User: How does a binder hold on to a surface where exposed leucine, valine and proline side chains lie beside a histidine, a charged arginine and a strand's polar backbone? The target is 6-carboxy-5,6,7,8-tetrahydropterin synthase, and the binder is a nanobody.

Target sequence: MPIIRATRYHDISCGHRVVDHEGKCQFLHGHNYRVHFHCEADALDHLGRIIDFGVIKSTLCQWLEDNWDHRMVLWHRDPLLPALLVIEPSIVTVPFNPTAENIAAHLLTVVGPQVLPPTVRLVRVVVDETRKCSCEAAI

Starting nanobody: QLQLVESGGGLVQAGGSLRLSCTASGSTVAMGWFRQGPGKEREFVAYITLDDGTIYYADSVKGRFTISRDNAKNTLYLQMNSLKSEDTAVYYCAAIGSGPNPRLVWGKGTRVTVSS

Folding the sequences together gives this model.
């Protein structure tokens, strides 16, 4: 039987930094991230679908839109965070150093299971950080 | 929903000591103390992460204030020693809740007045 996947991407603008980075990524900066979601199911539905693409939009893509888009995303251990929270309370905190790899893994292992119907699994997340560079997490 | 309750504020003489407490109603990944003096903007005082115990202090309080936590009581402390009149403020507990979309939550504050 072939592997059947439904895919959709979503674009967000985020600020971040990588704590203790050797180069320029140690400074606060931003990316236009493109996030690709790849979903599978054990069986197709009664219409022959893994999931309606509108549901990927309303769950995974909407989560990004509501939670990370136009936000600064910082590690909760970032030494800059306490001072920044005074002036920018809209900062989103994450339990990891926000590398593209960790972002992909978090979306795959935490956000996907939380927002998708139980019959659908998020199996691969690709995060395009720039036009040339991407990271992926997969099951 | 996460709620924070501060206590321990009061009137104290310069050079004295005071201990603030903050009890959280739910699970947190980081907590801290902030303060706002009369006519001033809110400022960072001390911060602790709960996964590895990393601690940060504002320069103005280093060596005088100690942040700590009792995990069993879900309670954050601020031990304030060698108090100065500049430390007069409303002190706010803040926490970052656990979960997939953690948000910063503030307590209502407790007043500390340092008299000379």
């Amino acid at each position: 039987m072939p592997i059947i996947r439904a895919t959709r991407y979503h674009d967000i603008s985020c600020g971040h930094r990588v704590v203790d980075h050797e180069g320029k990524c140690q400074f606060l900066h931003g990316h236009n991230y493109r996030v690709h979601f790849h979903c599978e199911a054990d069986a197709l539905d009664h219409l022959g679908r893994i999931i309606d693409f509108g549901v990927i939009k309303s769950t995974l893509c909407q989560w990004l839109e509501d939670n990370w888009d136009h936000r600064m995303v910082l590690w909760h251990r970032d030494p800059l965070l306490p001072a920044l929270l005074v002036i920018e309370p809209s900062i989103v905190t994450v339990p990891f150093n926000p590398t593209a790899e960790n972002i992909a893994a978090h979306l795959l292992t935490v956000v996907g299971p939380q927002v998708l119907p139980p019959t659908v699994r998020l199996v691969r997340v690709v995060v395009d950080e720039t036009r040339k560079c991407s990271c992926e997490a997969a099951i | 929903q996460l709620q924070l309750v501060e206590s321990g504020g009061g009137l104290v003489q310069a050079g004295g000591s005071l201990r603030l407490s903050c009890t959280a109603s739910g699970s947190t990944v980081a907590m801290g103390w902030f303060r706002q003096g009369p006519g001033k903007e809110r400022e960072f005082v001390a911060y602790i992460t709960l996964d590895d115990g990393t601690i940060y202090y504002a320069d103005s309080v280093k060596g005088r204030f100690t942040i700590s936590r009792d995990n069993a009581k879900n309670t954050l402390y601020l031990q304030m020693n060698s108090l100065k009149s500049e430390d007069t403020a409303v002190y706010y507990c803040a926490a970052i809740g656990s979960g997939p979309n953690p948000r910063l939550v503030w307590g209502k504050g407790t007043r500390v007045t340092v008299s000379s």

Model: It has to cover the greasy groups while giving partners to the polar ones it shields from water. Initially, binder F34, F44 and L104 rest against the target's helical V86, P82 and L85, respectively, while binder Y47, D51 and D52 meet the target loop carrying H76 and R77.

All structures and outcomes here are computed predictions, with no binding measurements behind them. Numbering runs sequentially along each chain, without an antibody scheme.

User: The first step makes Y56→F, P100→D and N101→Q in the binder. What happens?

Model: Y56 hydrogen bonds to the target's R77 backbone and touches D78 and P79; P100 grazes target W63 and Q114, and N101 grazes N67. The modelled interaction gets weaker, so the starting design stays. F56 keeps the packing but lacks the bonding hydroxyl, D100 only brushes Q114, and Q101 has no stable contact. Any of these could contribute.

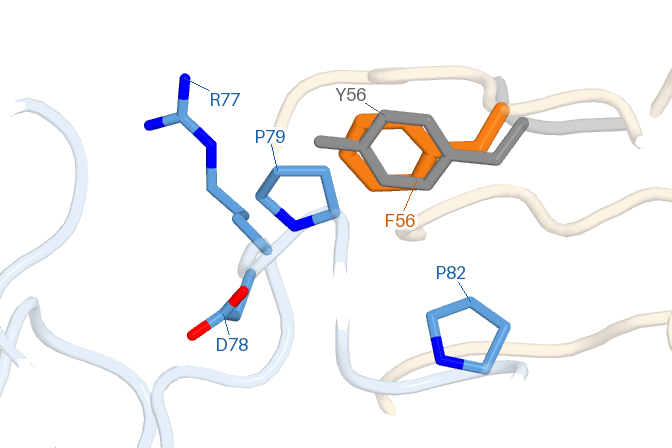
Y56→F, with the old side chain gray, the new one orange, and target R77, D78, P79 and P82 blue. The close-ups each come from a single predicted structure, whose polar contacts are dashed; only those that persist from model to model count as bonds in the text.

User: What about P102→S with L104→I?

Model: P102 skims the target's strand residue T93, and L104 lies against target L85. This pair strengthens the modelled interaction and is carried forward. S102 hydrogen bonds with T93, including backbone to backbone, and I104 reaches target P89 as well as L85. Binder R103 gains target V92, while Y56 leaves D78. Unlike proline, serine has a backbone NH, which may help it pair with the strand, though neither mutation is tested alone.

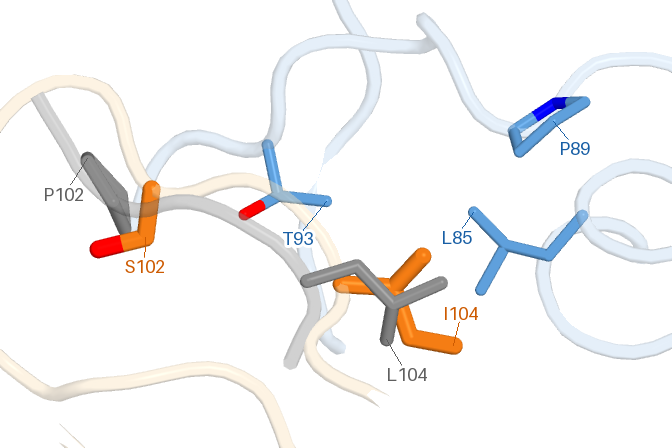
P102→S and L104→I with target L85, P89 and T93.

User: How do T49→V and I104→A compare with that design?

Model: T49 sits against target R77, and I104 against L85 and P89. The modelled interaction is essentially unchanged, and neither is kept. V49 still touches R77, and A104 retains only L85. Binder W106 gains L85, perhaps compensating, while D51 loses its packing on target H76 and its salt bridge to R77.

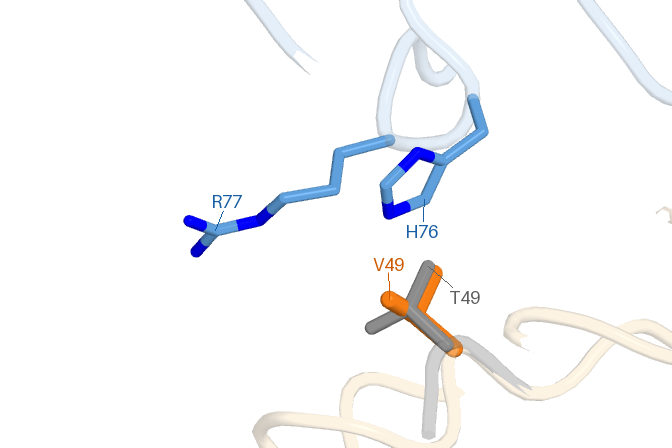
T49→V beside target H76 and R77.

User: And Y47→H, D52→N and S102→T together?

Model: Y47 bonds to the target's H76 backbone and touches P82, D52 forms a salt bridge with target R77, and S102 bonds with target T93. The modelled interaction becomes far weaker, and the set is dropped. The binder cannot be placed reliably, so its new contacts are unknown. Disturbing several polar attachments at once is a plausible cause.

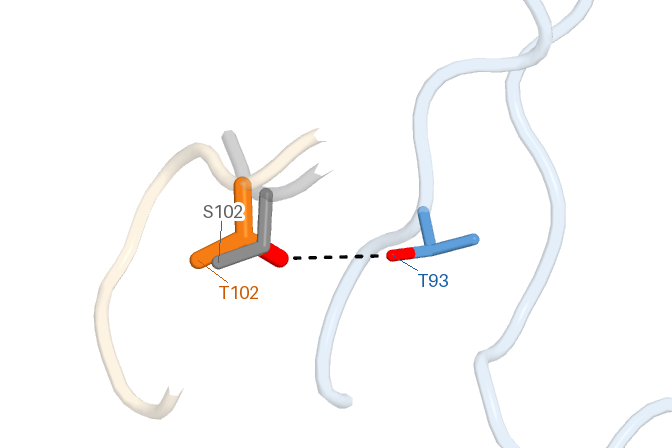
S102→T beside target T93.

User: What does T28→V do alone?

Model: T28 has no lasting contact with the target. The modelled interaction holds level, so threonine stays. Valine makes no lasting contact either, which probably explains the indifference.

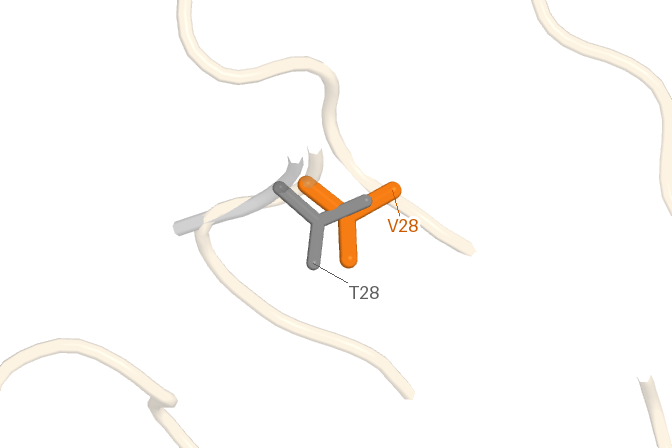
T28→V, with no target residue near enough to draw.

User: The next step combines T54→N, S98→D and I104→A. How does it fare?

Model: Only I104 touches the target consistently, at L85 and P89. A stronger modelled interaction makes this the best design so far. N54 and D98 find no steady partners, and A104 keeps only L85. Binder P100 gains target V110, while Y56 loses its bond to the R77 backbone. These contacts do not clearly explain the gain.

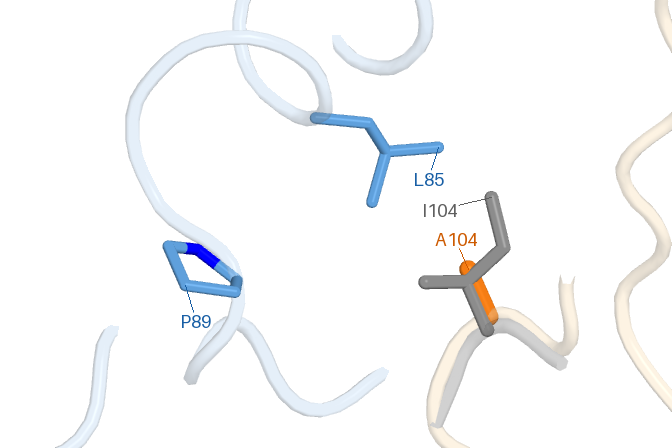
I104→A with target L85 and P89.

User: What happens with T28→V in this new background?

Model: T28 still lacks a regular partner on the target. Again the modelled interaction stays about the same, and the mutation is left out. V28 also remains unengaged.

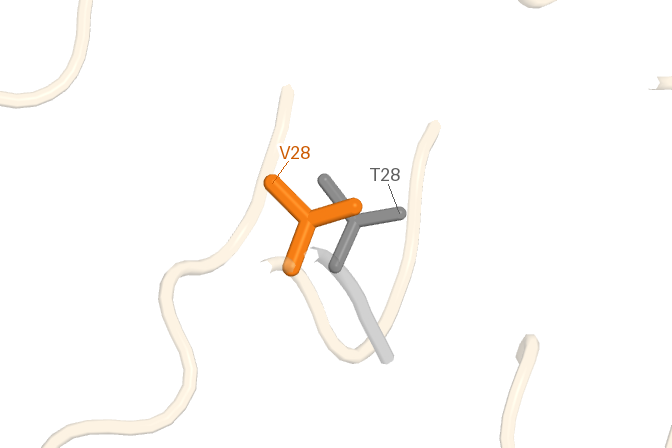
T28→V, without any target residue in drawing range.

User: What about P100→R?

Model: P100 rests on the target's helical H106 and V110. There is no real change in the modelled interaction, so proline remains. R100 touches and hydrogen bonds to target Q114, and binder R103 gains target S90, but binder N101 loses its hold on target N67. The gains and losses may cancel.

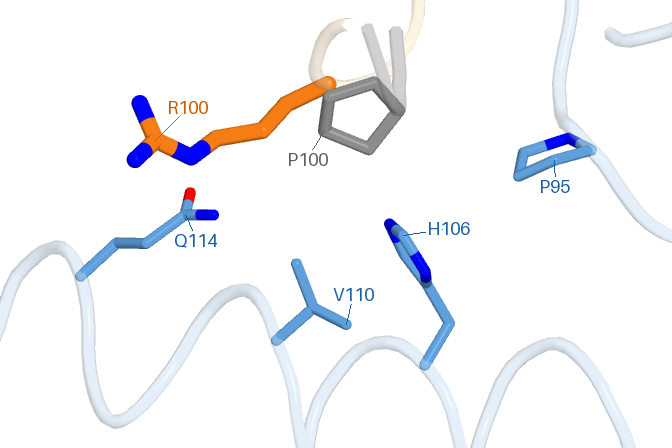
P100→R with target P95, H106, V110 and Q114.

User: Suppose the binder takes D51→N and D98→A.

Model: D51 packs against and hydrogen bonds to target H76 and forms a salt bridge with R77; D98 has no stable contact. The modelled interaction weakens sharply, so both aspartates stay. N51 merely brushes R77, binder Y47 loses its bond to the H76 backbone, and A98 is unengaged. Losing the charge facing R77 is the likeliest cause, although the mutation at 98 could contribute.

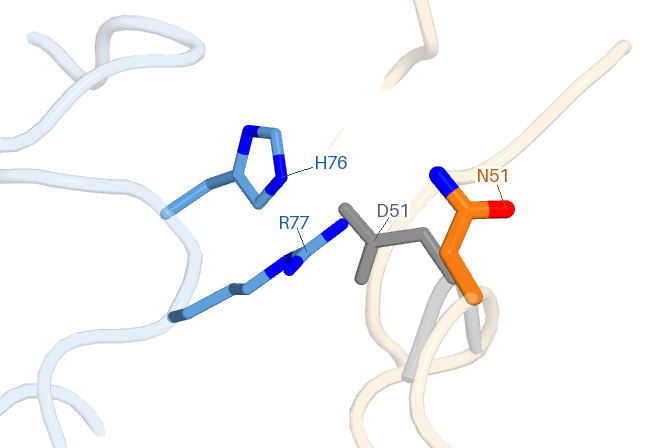
D51→N beside target H76 and R77.

User: How about D52→E, N101→S and R103→L?

Model: D52 pairs with target R77. N101 touches target W63 and N67 and hydrogen bonds to N67 and W68, while R103 lies near the like charge of target R71. Together they give a weaker modelled interaction and are discarded. E52 preserves the salt bridge and L103 meets target S90 and V92, but S101 loses the N67 bond. The shorter serine may be responsible, or the longer glutamate may fit less well.

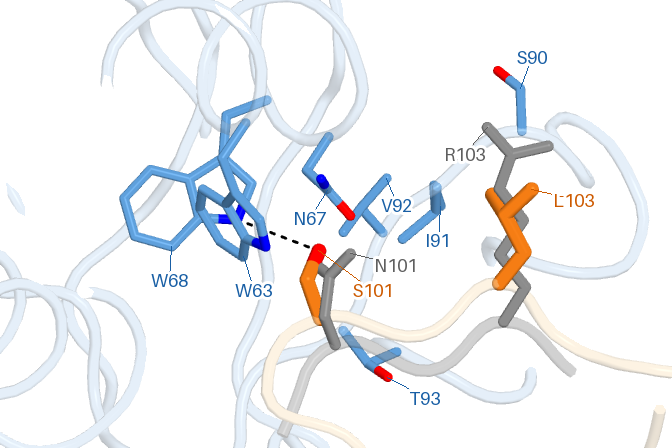
N101→S and R103→L with target W63, N67, W68 and S90 through T93.

User: And Y56→I with R103→W?

Model: Y56 lies on target P79, and R103 is close to target R71. The modelled interaction comes out similar, and the pair is not adopted. I56 keeps P79, W103 settles against target S90 and V92, and binder T49 gains target H76. Removing the like charge brings no evident benefit here, suggesting that any repulsion is mild.

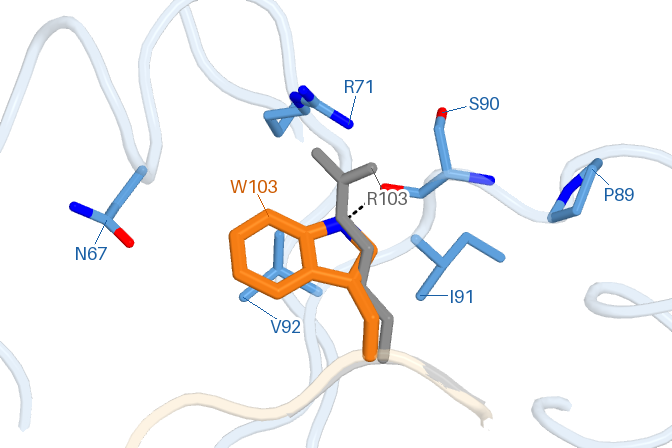
R103→W with target N67, R71 and P89 through V92.

User: What follows from A30→N and A104→L?

Model: A30 grazes target H76, and A104 touches L85. This step leaves the modelled interaction much weaker, so both alanines remain. L104 still touches L85. N30 bonds to the H76 backbone, while binder Y47 loses its own bond there, D51 shifts its packing from target H76 to R77, and F34 leaves target P82. Since the starting design accommodates L104, I suspect N30 disrupts the arrangement around H76, but the effects are not separated.

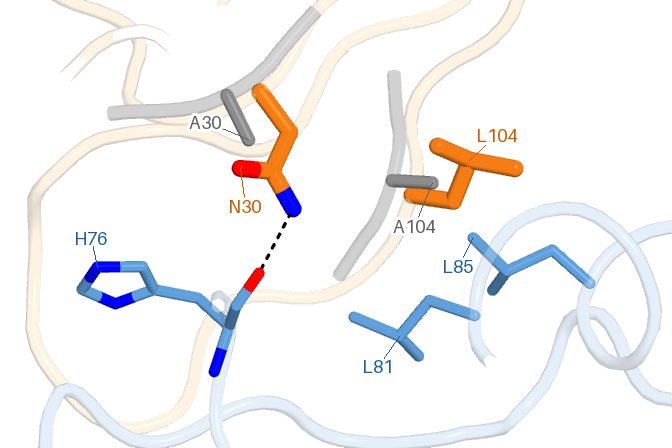
A104→L and A30→N with target H76, L81 and L85.

User: What about V29→L and P100→H?

Model: V29 contacts target H76, and P100 contacts target H106 and V110. The modelled interaction hardly moves, and neither is retained. Both replacements preserve those contacts, and L29 adds target P95. These positions seem to accept extra bulk without profiting from it.

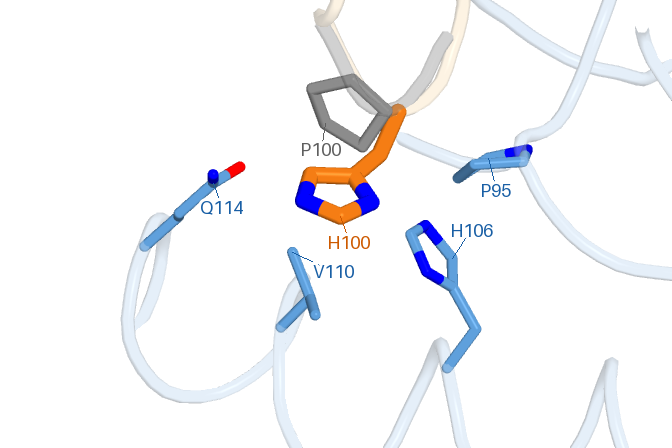
P100→H with target P95, H106, V110 and Q114.

User: What does G99→L do?

Model: G99 makes no consistent target contact. With leucine, the modelled interaction gets stronger, giving a new best design so far. L99 has no steady contact either, but its neighbours shift. P100 trades target V110 for P95, and N101 leaves target N67, packs against W68 and gains a backbone-to-backbone bond with T93. Replacing flexible glycine may favor a loop shape that fits the target strand.

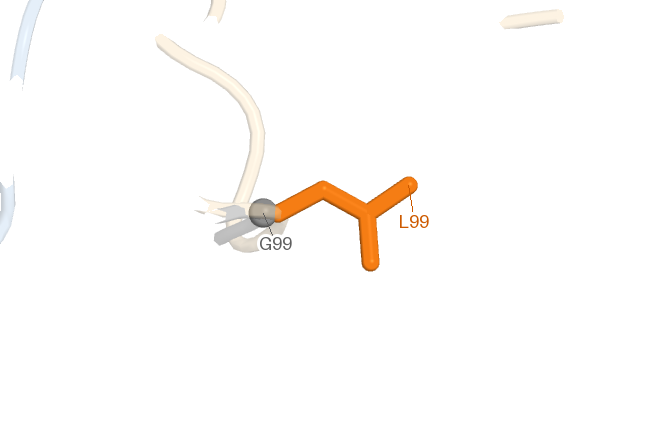
G99→L, with no target residue close enough to show.

User: How do V29→A, D51→S and N101→G fare from there?

Model: V29 touches target H76, and D51 holds H76 and R77. N101 lies against target W63 and W68 and bonds to W68, H106 and the T93 backbone. The modelled interaction is far weaker, and all are rejected. No dependable binding arrangement emerges, possibly because trimming these side chains loosens separate parts of the interface together.

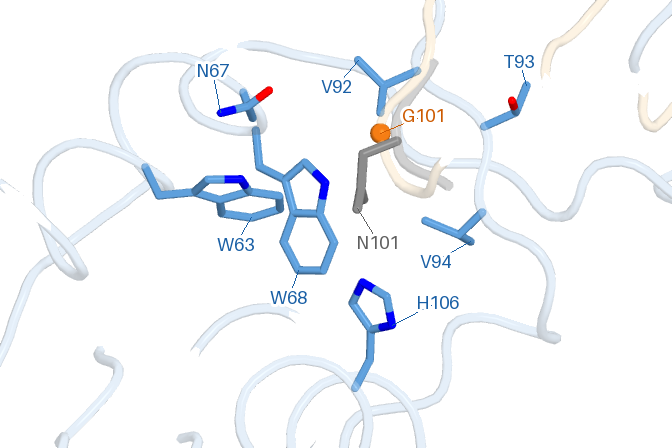
N101→G with target W63, N67, W68, V92, T93, V94 and H106.

User: And D51→S with N101→G, leaving V29 alone?

Model: D51 again starts on target H76 and R77, and N101 on target W63, W68, H106 and T93. Here too the modelled interaction weakens greatly, so the pair is dropped. S51 hydrogen bonds to R77 but loses the salt bridge and H76, and G101 retains only the backbone bond to T93. A large loss therefore does not require V29→A, though the share of each remaining mutation is unknown.

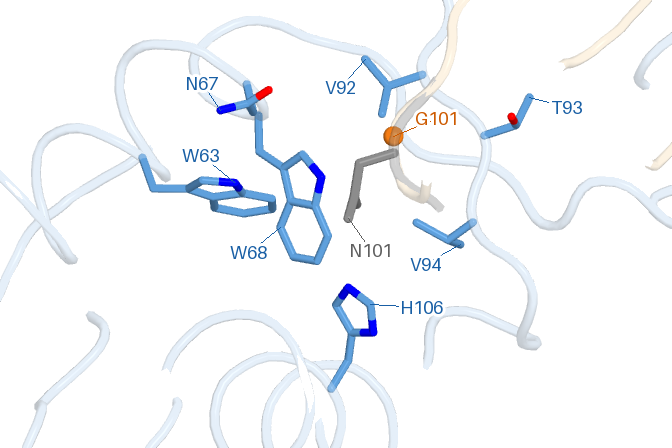
N101→G shown among target residues including W63, W68, T93 and H106.

User: Which design is best overall?

Model: It carries T54→N, S98→D, G99→L, P102→S and L104→A, and its modelled interaction is far stronger than the starting one, with a confidently predicted interface.

Final nanobody: QLQLVESGGGLVQAGGSLRLSCTASGSTVAMGWFRQGPGKEREFVAYITLDDGNIYYADSVKGRFTISRDNAKNTLYLQMNSLKSEDTAVYYCAAIGDLPNSRAVWGKGTRVTVSS

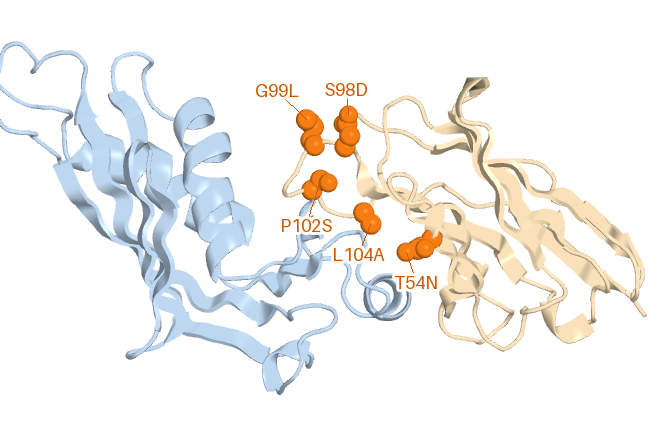
The final complex, with the target pale blue, the binder pale orange and side chains that differ from the start as orange spheres.

User: So what does this target want from a binder?

Model: The predictions favor acidic side chains at binder 51 and 52 facing target R77, with Y47 bonding to the target's H76 backbone. They favor binder aromatics F34, F44 and W106 over the target's P82, L85 and V86 patch, where alanine suffices at binder 104. Along target T93, they favor backbone pairing from binder 101 and 102, with asparagine at 101 reaching target W68 and H106, serine at 102, and leucine rather than glycine at 99.

Extra bulk at binder 29, 100 or 103 brings no predicted gain in the variants tried. The changes to avoid are neutralizing D51, shortening N101 and disturbing Y47 or its bond to the target, although each warning rests on mutations made in combination.